Interviewer: This site mixes greasy side chains with charged ones and exposed backbone. How does a small helical protein satisfy them all? The target is 4a-hydroxytetrahydrobiopterin dehydratase from a Flavobacteriaceae bacterium.

Target sequence: MTLYTSNTYAIALEEAAEHWHWLNGALNAEFLFLDFKEAFAFMQQVANLAENHQHHPDWQNIYNKVQIRLHTHDQKAVTDLDIELAKSISALYEKLISAKI

Starting minibinder: SEEEKENYKKAVKLYEKFAEKLEKVIEKVKKVKPEDKFKKALFALRLRNFSRIINTLEEAYKPPEAEEVIKRLFKLLEKLEKELEKLQ

Backbone model:
Amino acid sequence: MTLYTSNTYAIALEEAAEHWHWLNGALNAEFLFLDFKEAFAFMQQVANLAENHQHHPDWQNIYNKVQIRLHTHDQKAVTDLDIELAKSISALYEKLISAKI
Amino acid sequence: SEEEKENYKKAVKLYEKFAEKLEKVIEKVKKVKPEDKFKKALFALRLRNFSRIINTLEEAYKPPEAEEVIKRLFKLLEKLEKELEKLQ
Repeated sequence: MTLYTSNTYAIALEEAAEHWHWLNGALNAEFLFLDFKEAFAFMQQVANLAENHQHHPDWQNIYNKVQIRLHTHDQKAVTDLDIELAKSISALYEKLISAKI
Repeated sequence: SEEEKENYKKAVKLYEKFAEKLEKVIEKVKKVKPEDKFKKALFALRLRNFSRIINTLEEAYKPPEAEEVIKRLFKLLEKLEKELEKLQ
């Protein structure tokens, strides 16, 4: 299991790096939608991704915004689990938003 | 070493070029019409995130890893700029 730092996470994320930033030892992203229904539908799909990955986010929703924080609690670090889930979430978001723009 | 100093100078130049490009794209986003408010917010969010990433690298001053990250961010920023130009 690889541990990541503020200097190494972005390259591991590849194109998903445009969505995620490092803050307080975790990957952080904010996703914006047209309205609450679109934001909630996204969260339902992220929940499915989290179950498939067996890795779950710290997150919150405020109307049309979904804020997601990823880290691996028992490692007290960002790991491959966080990177892979982040890439999946980013790919999902890009698919959803490309249909609306 | 002389190689380490040269790698550092190279990374600093890339950082400066990226910062200049980022500022220019930020100015273009400010000119997006009000009726494109949602797209304007999406572009602004991406640009803020690029700023956060590059500021983290500046603090670390780790040239080998920083150079690769900066090059990837350049490609993403150019893609974003092309998408932005389609609005104008």

Designer: We can explore that through swaps in the binder, comparing each variant with the best design so far, the baseline. All the structures and outcomes are computed predictions, not measurements.

Interviewer: What's the binding verdict on arginine 46 to leucine?

Designer: Unfavorable: much weaker predicted binding. Arg46, on the binder's second helix, makes salt bridges with the target's Glu18 and Glu94 and a hydrogen bond to its His19. Leucine can do neither, which probably explains why no reliable bound arrangement emerges.

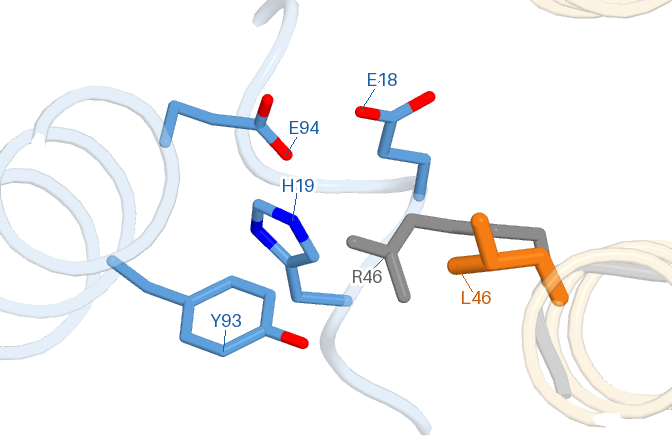
Arginine 46 to leucine, overlaid on the earlier pose near target Glu18, His19, Tyr93 and Glu94, with the old side chain gray, the new orange and the target's residues blue. In every panel, a dashed line is a polar contact in that particular model; the text goes by what most predictions agree on, which may be fewer bonds.

Interviewer: Do arginine 48 to leucine and glutamate 68 to leucine together weaken or strengthen binding?

Designer: Neither; predicted binding is steady. Position 48 makes no lasting contact either way, and Leu68, on the third helix, rests against target Ile11 as glutamate does. Binder Arg52 gains a salt bridge to target Glu30, without net benefit.

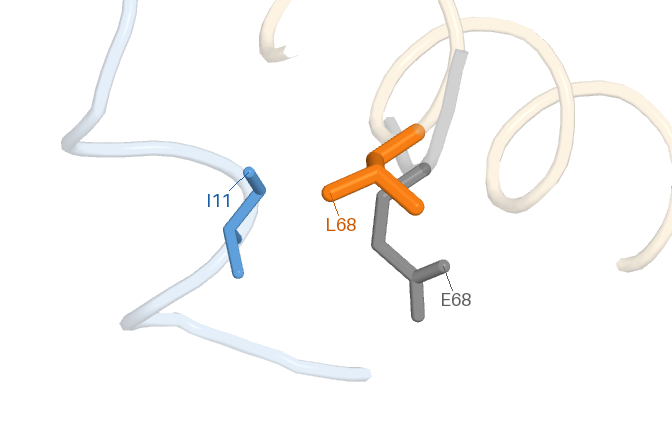
Glutamate 68 to leucine, beside target Ile11.

Interviewer: Would glutamate 65 to arginine help or hurt?

Designer: Neither, really, in the prediction. On the third helix, Glu65 grazes target Asn7, while arginine lies against both Asn7 and Thr8. The extra contact and reversed charge seem to matter little.

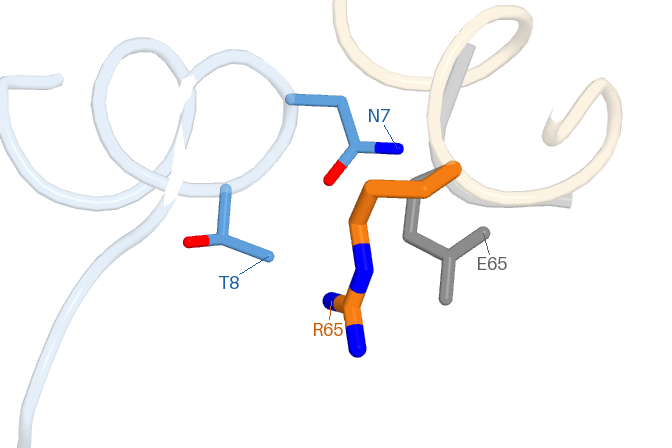
Glutamate 65 to arginine, beside target Asn7 and Thr8.

Interviewer: Is alanine 41 to threonine an upgrade?

Designer: No, a predicted downgrade. Ala41, on the second helix, only brushes target Leu32, and threonine presses closer. Its branched side chain may suit the helix less well, but the contacts don't explain the loss.

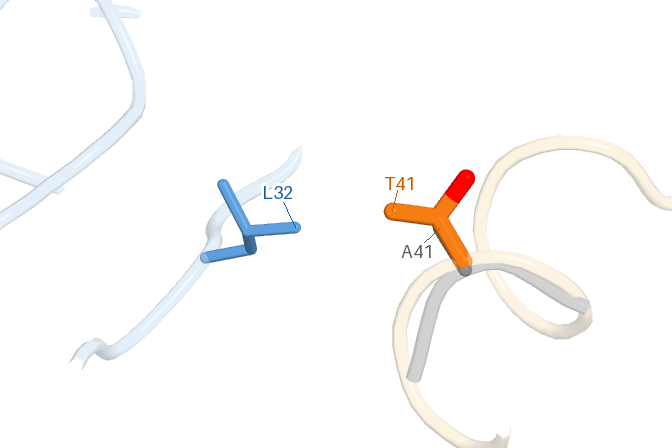
Alanine 41 to threonine, beside target Leu32.

Interviewer: What's the verdict on glutamate 68 to aspartate?

Designer: Indifferent: no real change is predicted. The shorter acid still reaches target Ile11, suggesting a tolerant position.

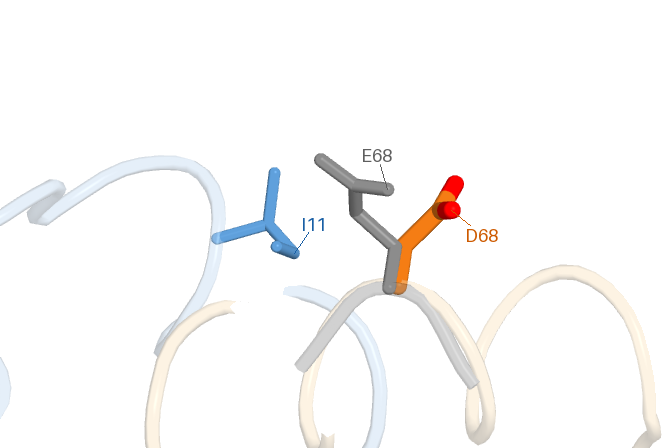
Glutamate 68 to aspartate, beside target Ile11.

Interviewer: Do leucine 45 to glutamine and tyrosine 61 to phenylalanine weaken or strengthen binding?

Designer: They strengthen predicted binding, and both enter the baseline. Leu45, on the second helix, merely leans on Glu30 in a target strand. Glutamine's amide hydrogen-bonds to that residue's side chain and backbone, and the new residue also meets target Leu32. Loop position 61 has no stable contact either way. Glutamine looks the likelier cause, but neither swap appears alone.

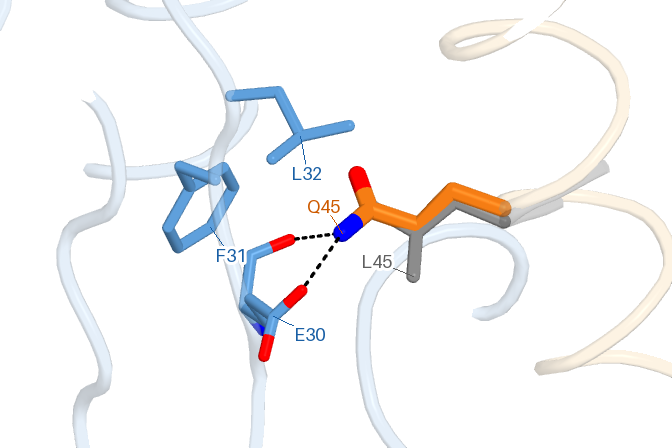
Leucine 45 to glutamine, beside target Glu30, Phe31 and Leu32.

Interviewer: Would lysine 62 to arginine help or hurt?

Designer: Neither, by the prediction. This loop residue keeps its charge, and its looser contact with target Asn7 has no apparent cost.

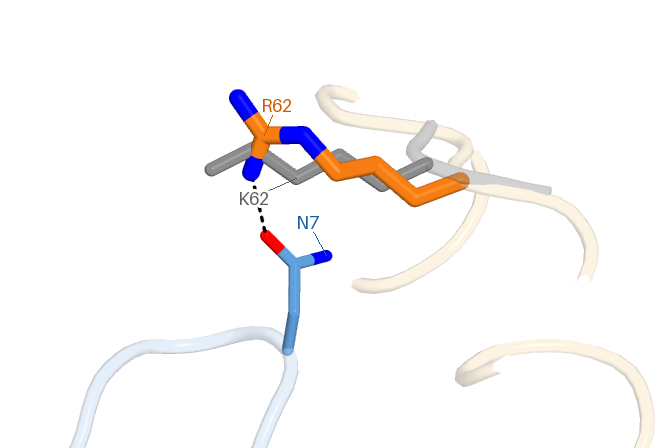
Lysine 62 to arginine, beside target Asn7.

Interviewer: Is phenylalanine 38 to tyrosine, with isoleucine 53 to phenylalanine, an upgrade?

Designer: No, a large predicted downgrade. Phe38, on the second helix, nestles among the target's Leu32, Phe33, Leu34 and Ile97; tyrosine keeps only Phe33 and Leu34. Position 53 trades light contacts around target Trp20 for Ala10, and binder Gln45 loses its side-chain bond to target Glu30. A hydroxyl in a greasy patch or added bulk at 53 could be responsible.

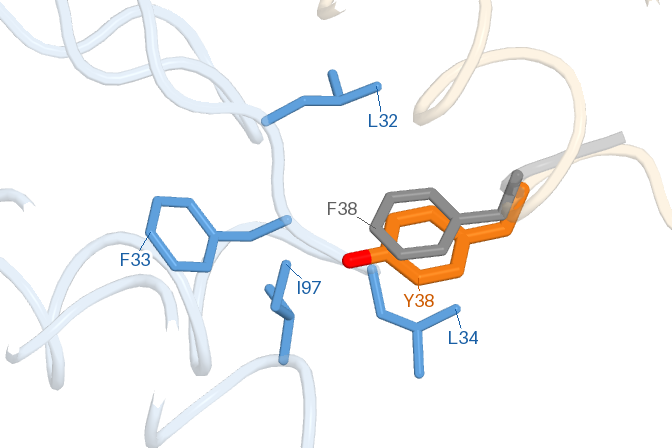
Phenylalanine 38 to tyrosine, beside target Leu32, Phe33, Leu34 and Ile97.

Interviewer: What's the verdict on arginine 46 to lysine?

Designer: Favorable: stronger predicted binding, so Lys46 joins the baseline. It keeps arginine's salt bridges to target Glu18 and Glu94. Its compact charged tip may fit better, though the unchanged contacts can't establish that.

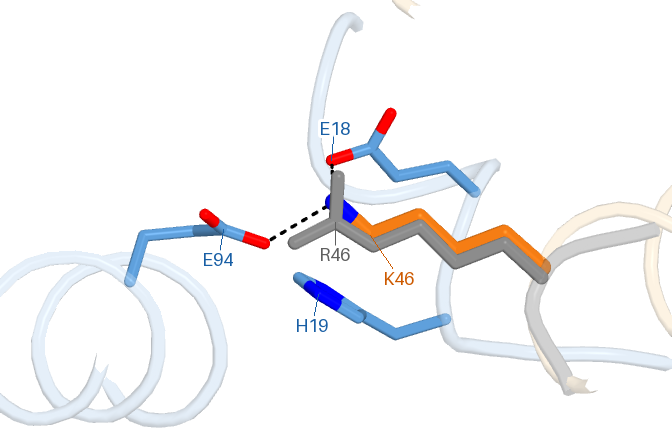
Arginine 46 to lysine, beside target Glu18, His19 and Glu94.

Interviewer: Does the binder's asparagine 7 to leucine weaken or strengthen binding?

Designer: Neither; the prediction holds steady. This first-helix position makes no persistent target contact with either side chain.

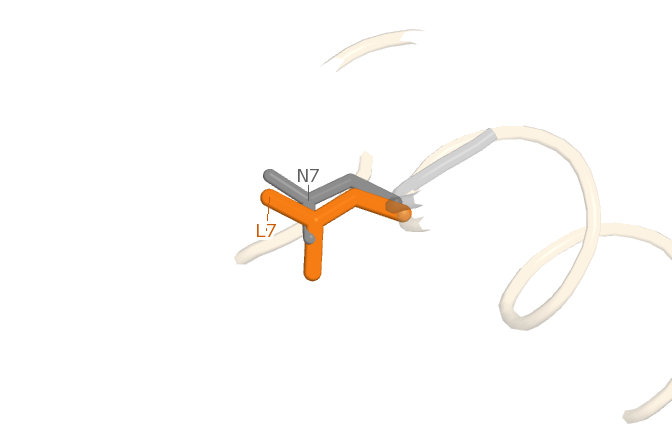
Asparagine 7 to leucine, with no target residue near enough to draw.

Interviewer: Would valine 69 to isoleucine help or hurt?

Designer: It's predicted to hurt. Val69, on the third helix, sits against target Ala10 and Ile11. Isoleucine keeps those and reaches target Asn7, so perhaps its extra carbon crowds a snug fit.

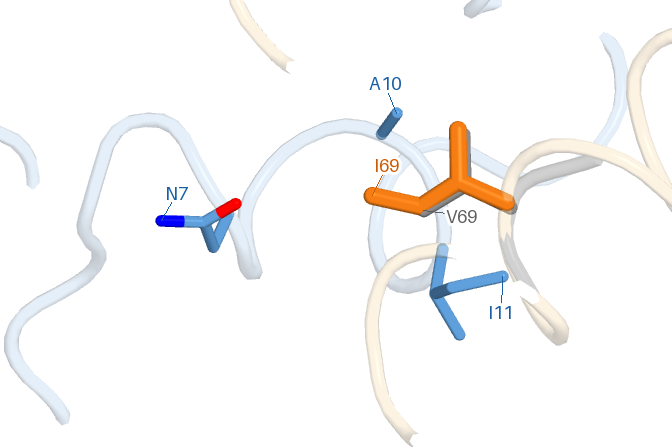
Valine 69 to isoleucine, beside target Asn7, Ala10 and Ile11.

Interviewer: Is lysine 46 to tyrosine, with leucine 76 to lysine, an upgrade?

Designer: No, a steep predicted downgrade, with no trustworthy placement of the binder. Tyrosine removes the charge pairing with target Glu18 and Glu94, while lysine replaces a third-helix leucine resting on target Glu15. The earlier leucine at 46 makes the lost charge a suspect, but either swap could contribute.

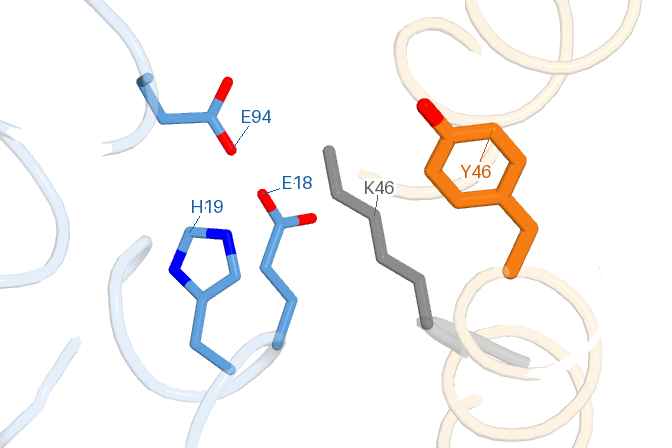
Lysine 46 to tyrosine, with target Glu18, His19 and Glu94.

Interviewer: What's the verdict on asparagine 49 to glutamine with arginine 52 to proline?

Designer: Unfavorable: far weaker modelled binding. Asn49 hydrogen-bonds to the target's backbone at Ala17, Glu18 and Trp20, and to its His21. The longer glutamine loses that network. Proline still touches His21, as arginine does, but may distort the second helix, so the blame can't be divided.

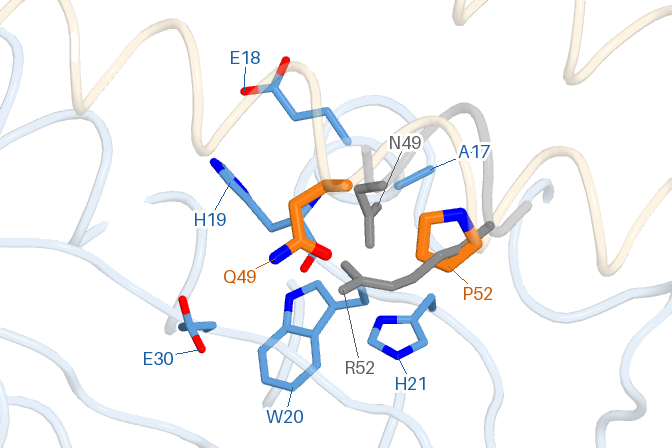
Asparagine 49 to glutamine and arginine 52 to proline, near target Ala17, Glu18, Trp20 and His21.

Interviewer: Does alanine 41 to phenylalanine weaken or strengthen binding?

Designer: It weakens predicted binding. Despite its size, the ring only skims target Leu32, as alanine does. With threonine also worse, a small residue seems preferred, though the contacts don't show why.

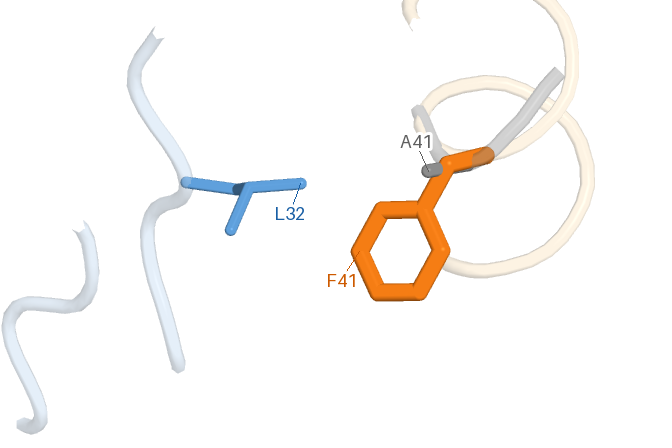
Alanine 41 to phenylalanine, beside target Leu32.

Interviewer: Would leucine 42 to glutamine help or hurt?

Designer: Hurt, in the prediction. Leu42, on the second helix, sits loosely among the target's Leu32, Tyr93, Ile97 and Ile101. Glutamine hydrogen-bonds to Tyr93 and touches Ile97, but binder Phe38 loses Ile97 and binder Lys39 loses Ile101. The amide probably unsettles this nonpolar cluster.

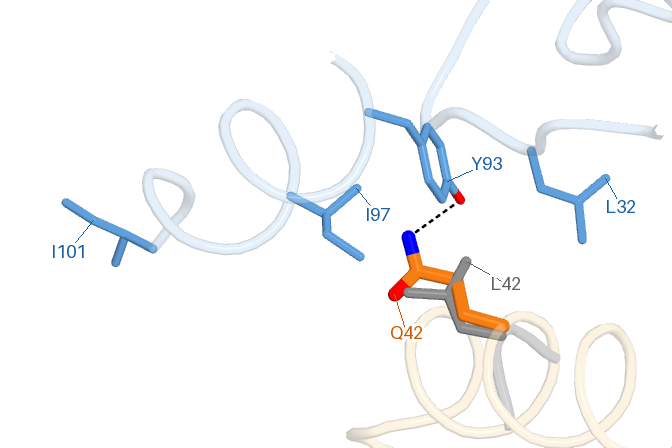
Leucine 42 to glutamine, beside target Leu32, Tyr93, Ile97 and Ile101.

Interviewer: Is lysine 46 to arginine, with asparagine 49 to glycine, an upgrade?

Designer: No, a major predicted downgrade. Arginine retains the salt bridges to target Glu18 and Glu94, but glycine drops asparagine's hydrogen bonds, and the binder shifts. Arginine is already known to score below lysine; glycine, which also tends to loosen helices, plausibly adds to the loss.

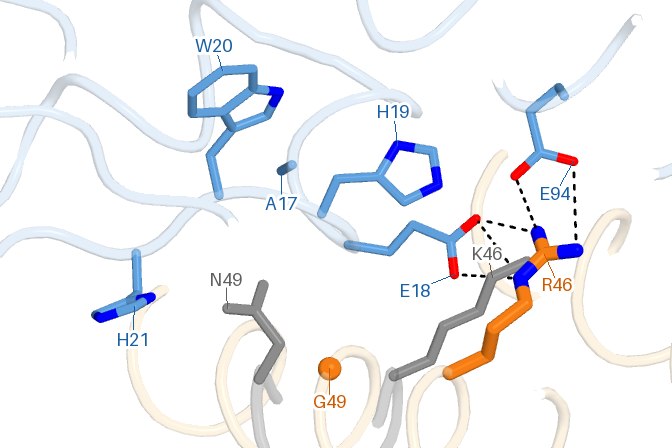
Asparagine 49 to glycine and lysine 46 to arginine, near target Ala17, Glu18, Trp20, His21 and Glu94.

Interviewer: What's the verdict on glutamate 58 to methionine?

Designer: Favorable: much stronger predicted binding, making this the baseline. Neither side chain at this second-helix position holds on to the target, yet the binder repositions. Its first helix engages, with Asn7, Leu14 and Lys17 meeting target Ile11, Glu14 and Glu15, respectively. Some contacts go, including binder Asn49's bond to the target's Ala17 backbone. The effect appears indirect, and the contacts don't reveal what drives the shift.

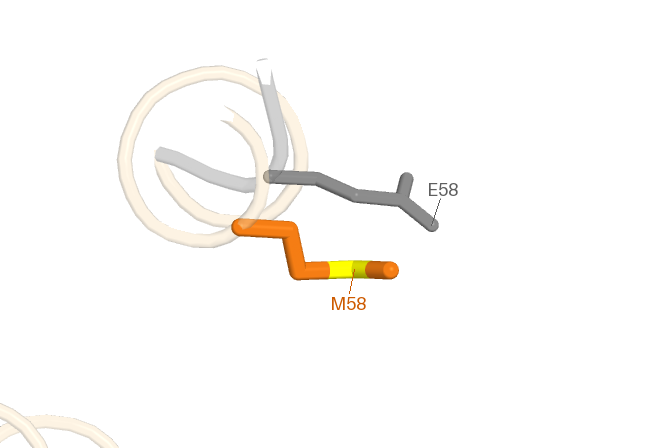
Glutamate 58 to methionine, with the old binder overlaid on the new pose and no target residue near enough to draw.

Interviewer: Do lysine 39 to threonine and arginine 52 to glutamine weaken or strengthen binding?

Designer: Neither; modelled binding is steady. Threonine loosens lysine's contact with target Ile101, and glutamine stays against target His21 without arginine's hydrogen bond. Binder Lys10 gains contact with target Ile11, perhaps compensating. The baseline stays.

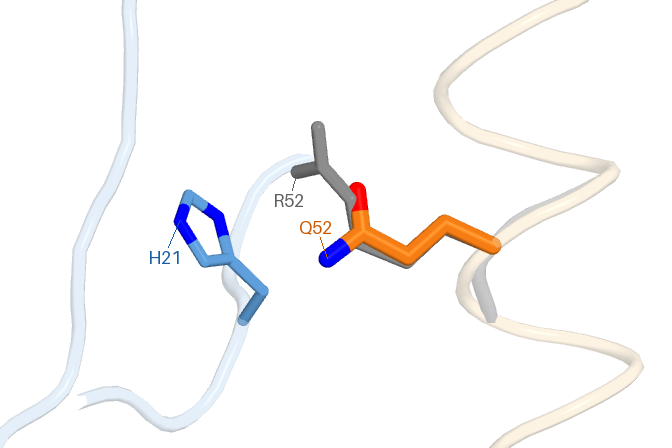
Arginine 52 to glutamine, beside target His21.

Interviewer: Which design comes out best overall?

Designer: The one carrying Gln45, Lys46, Met58 and Phe61. It has a confidently modelled interface and is predicted to bind far better than the start.

Final sequence: SEEEKENYKKAVKLYEKFAEKLEKVIEKVKKVKPEDKFKKALFAQKLRNFSRIINTLMEAFKPPEAEEVIKRLFKLLEKLEKELEKLQ

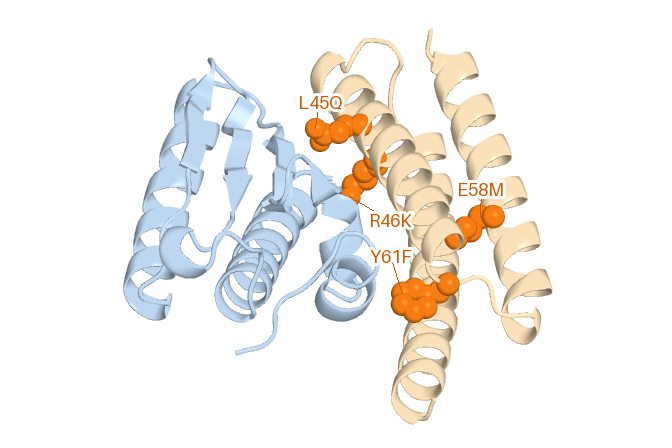
The final complex, with the target pale blue, the binder pale orange and side chains differing from the start as orange spheres.

Interviewer: So what does this target want from a binder?

Designer: The predictions favor a positive charge at binder position 46, preferably lysine, facing target Glu18 and Glu94, which binder Lys21 also reaches in the final pose. They favor nonpolar Phe38 and Leu42 at the target's Leu32, Phe33, Leu34 and Ile97 patch, and probably Gln45 for hydrogen bonding to target Glu30. Met58 goes with a pose that recruits the first helix. Asn49 looks worth keeping, though it is only swapped alongside other changes and ends up simply resting on target Glu18.

Binder positions 62, 65 and 68 tolerate the swaps tried. The predictions argue against an uncharged residue at 46, a polar one at 42, extra bulk at 41 or 69 and, less certainly, proline or glycine within the second helix.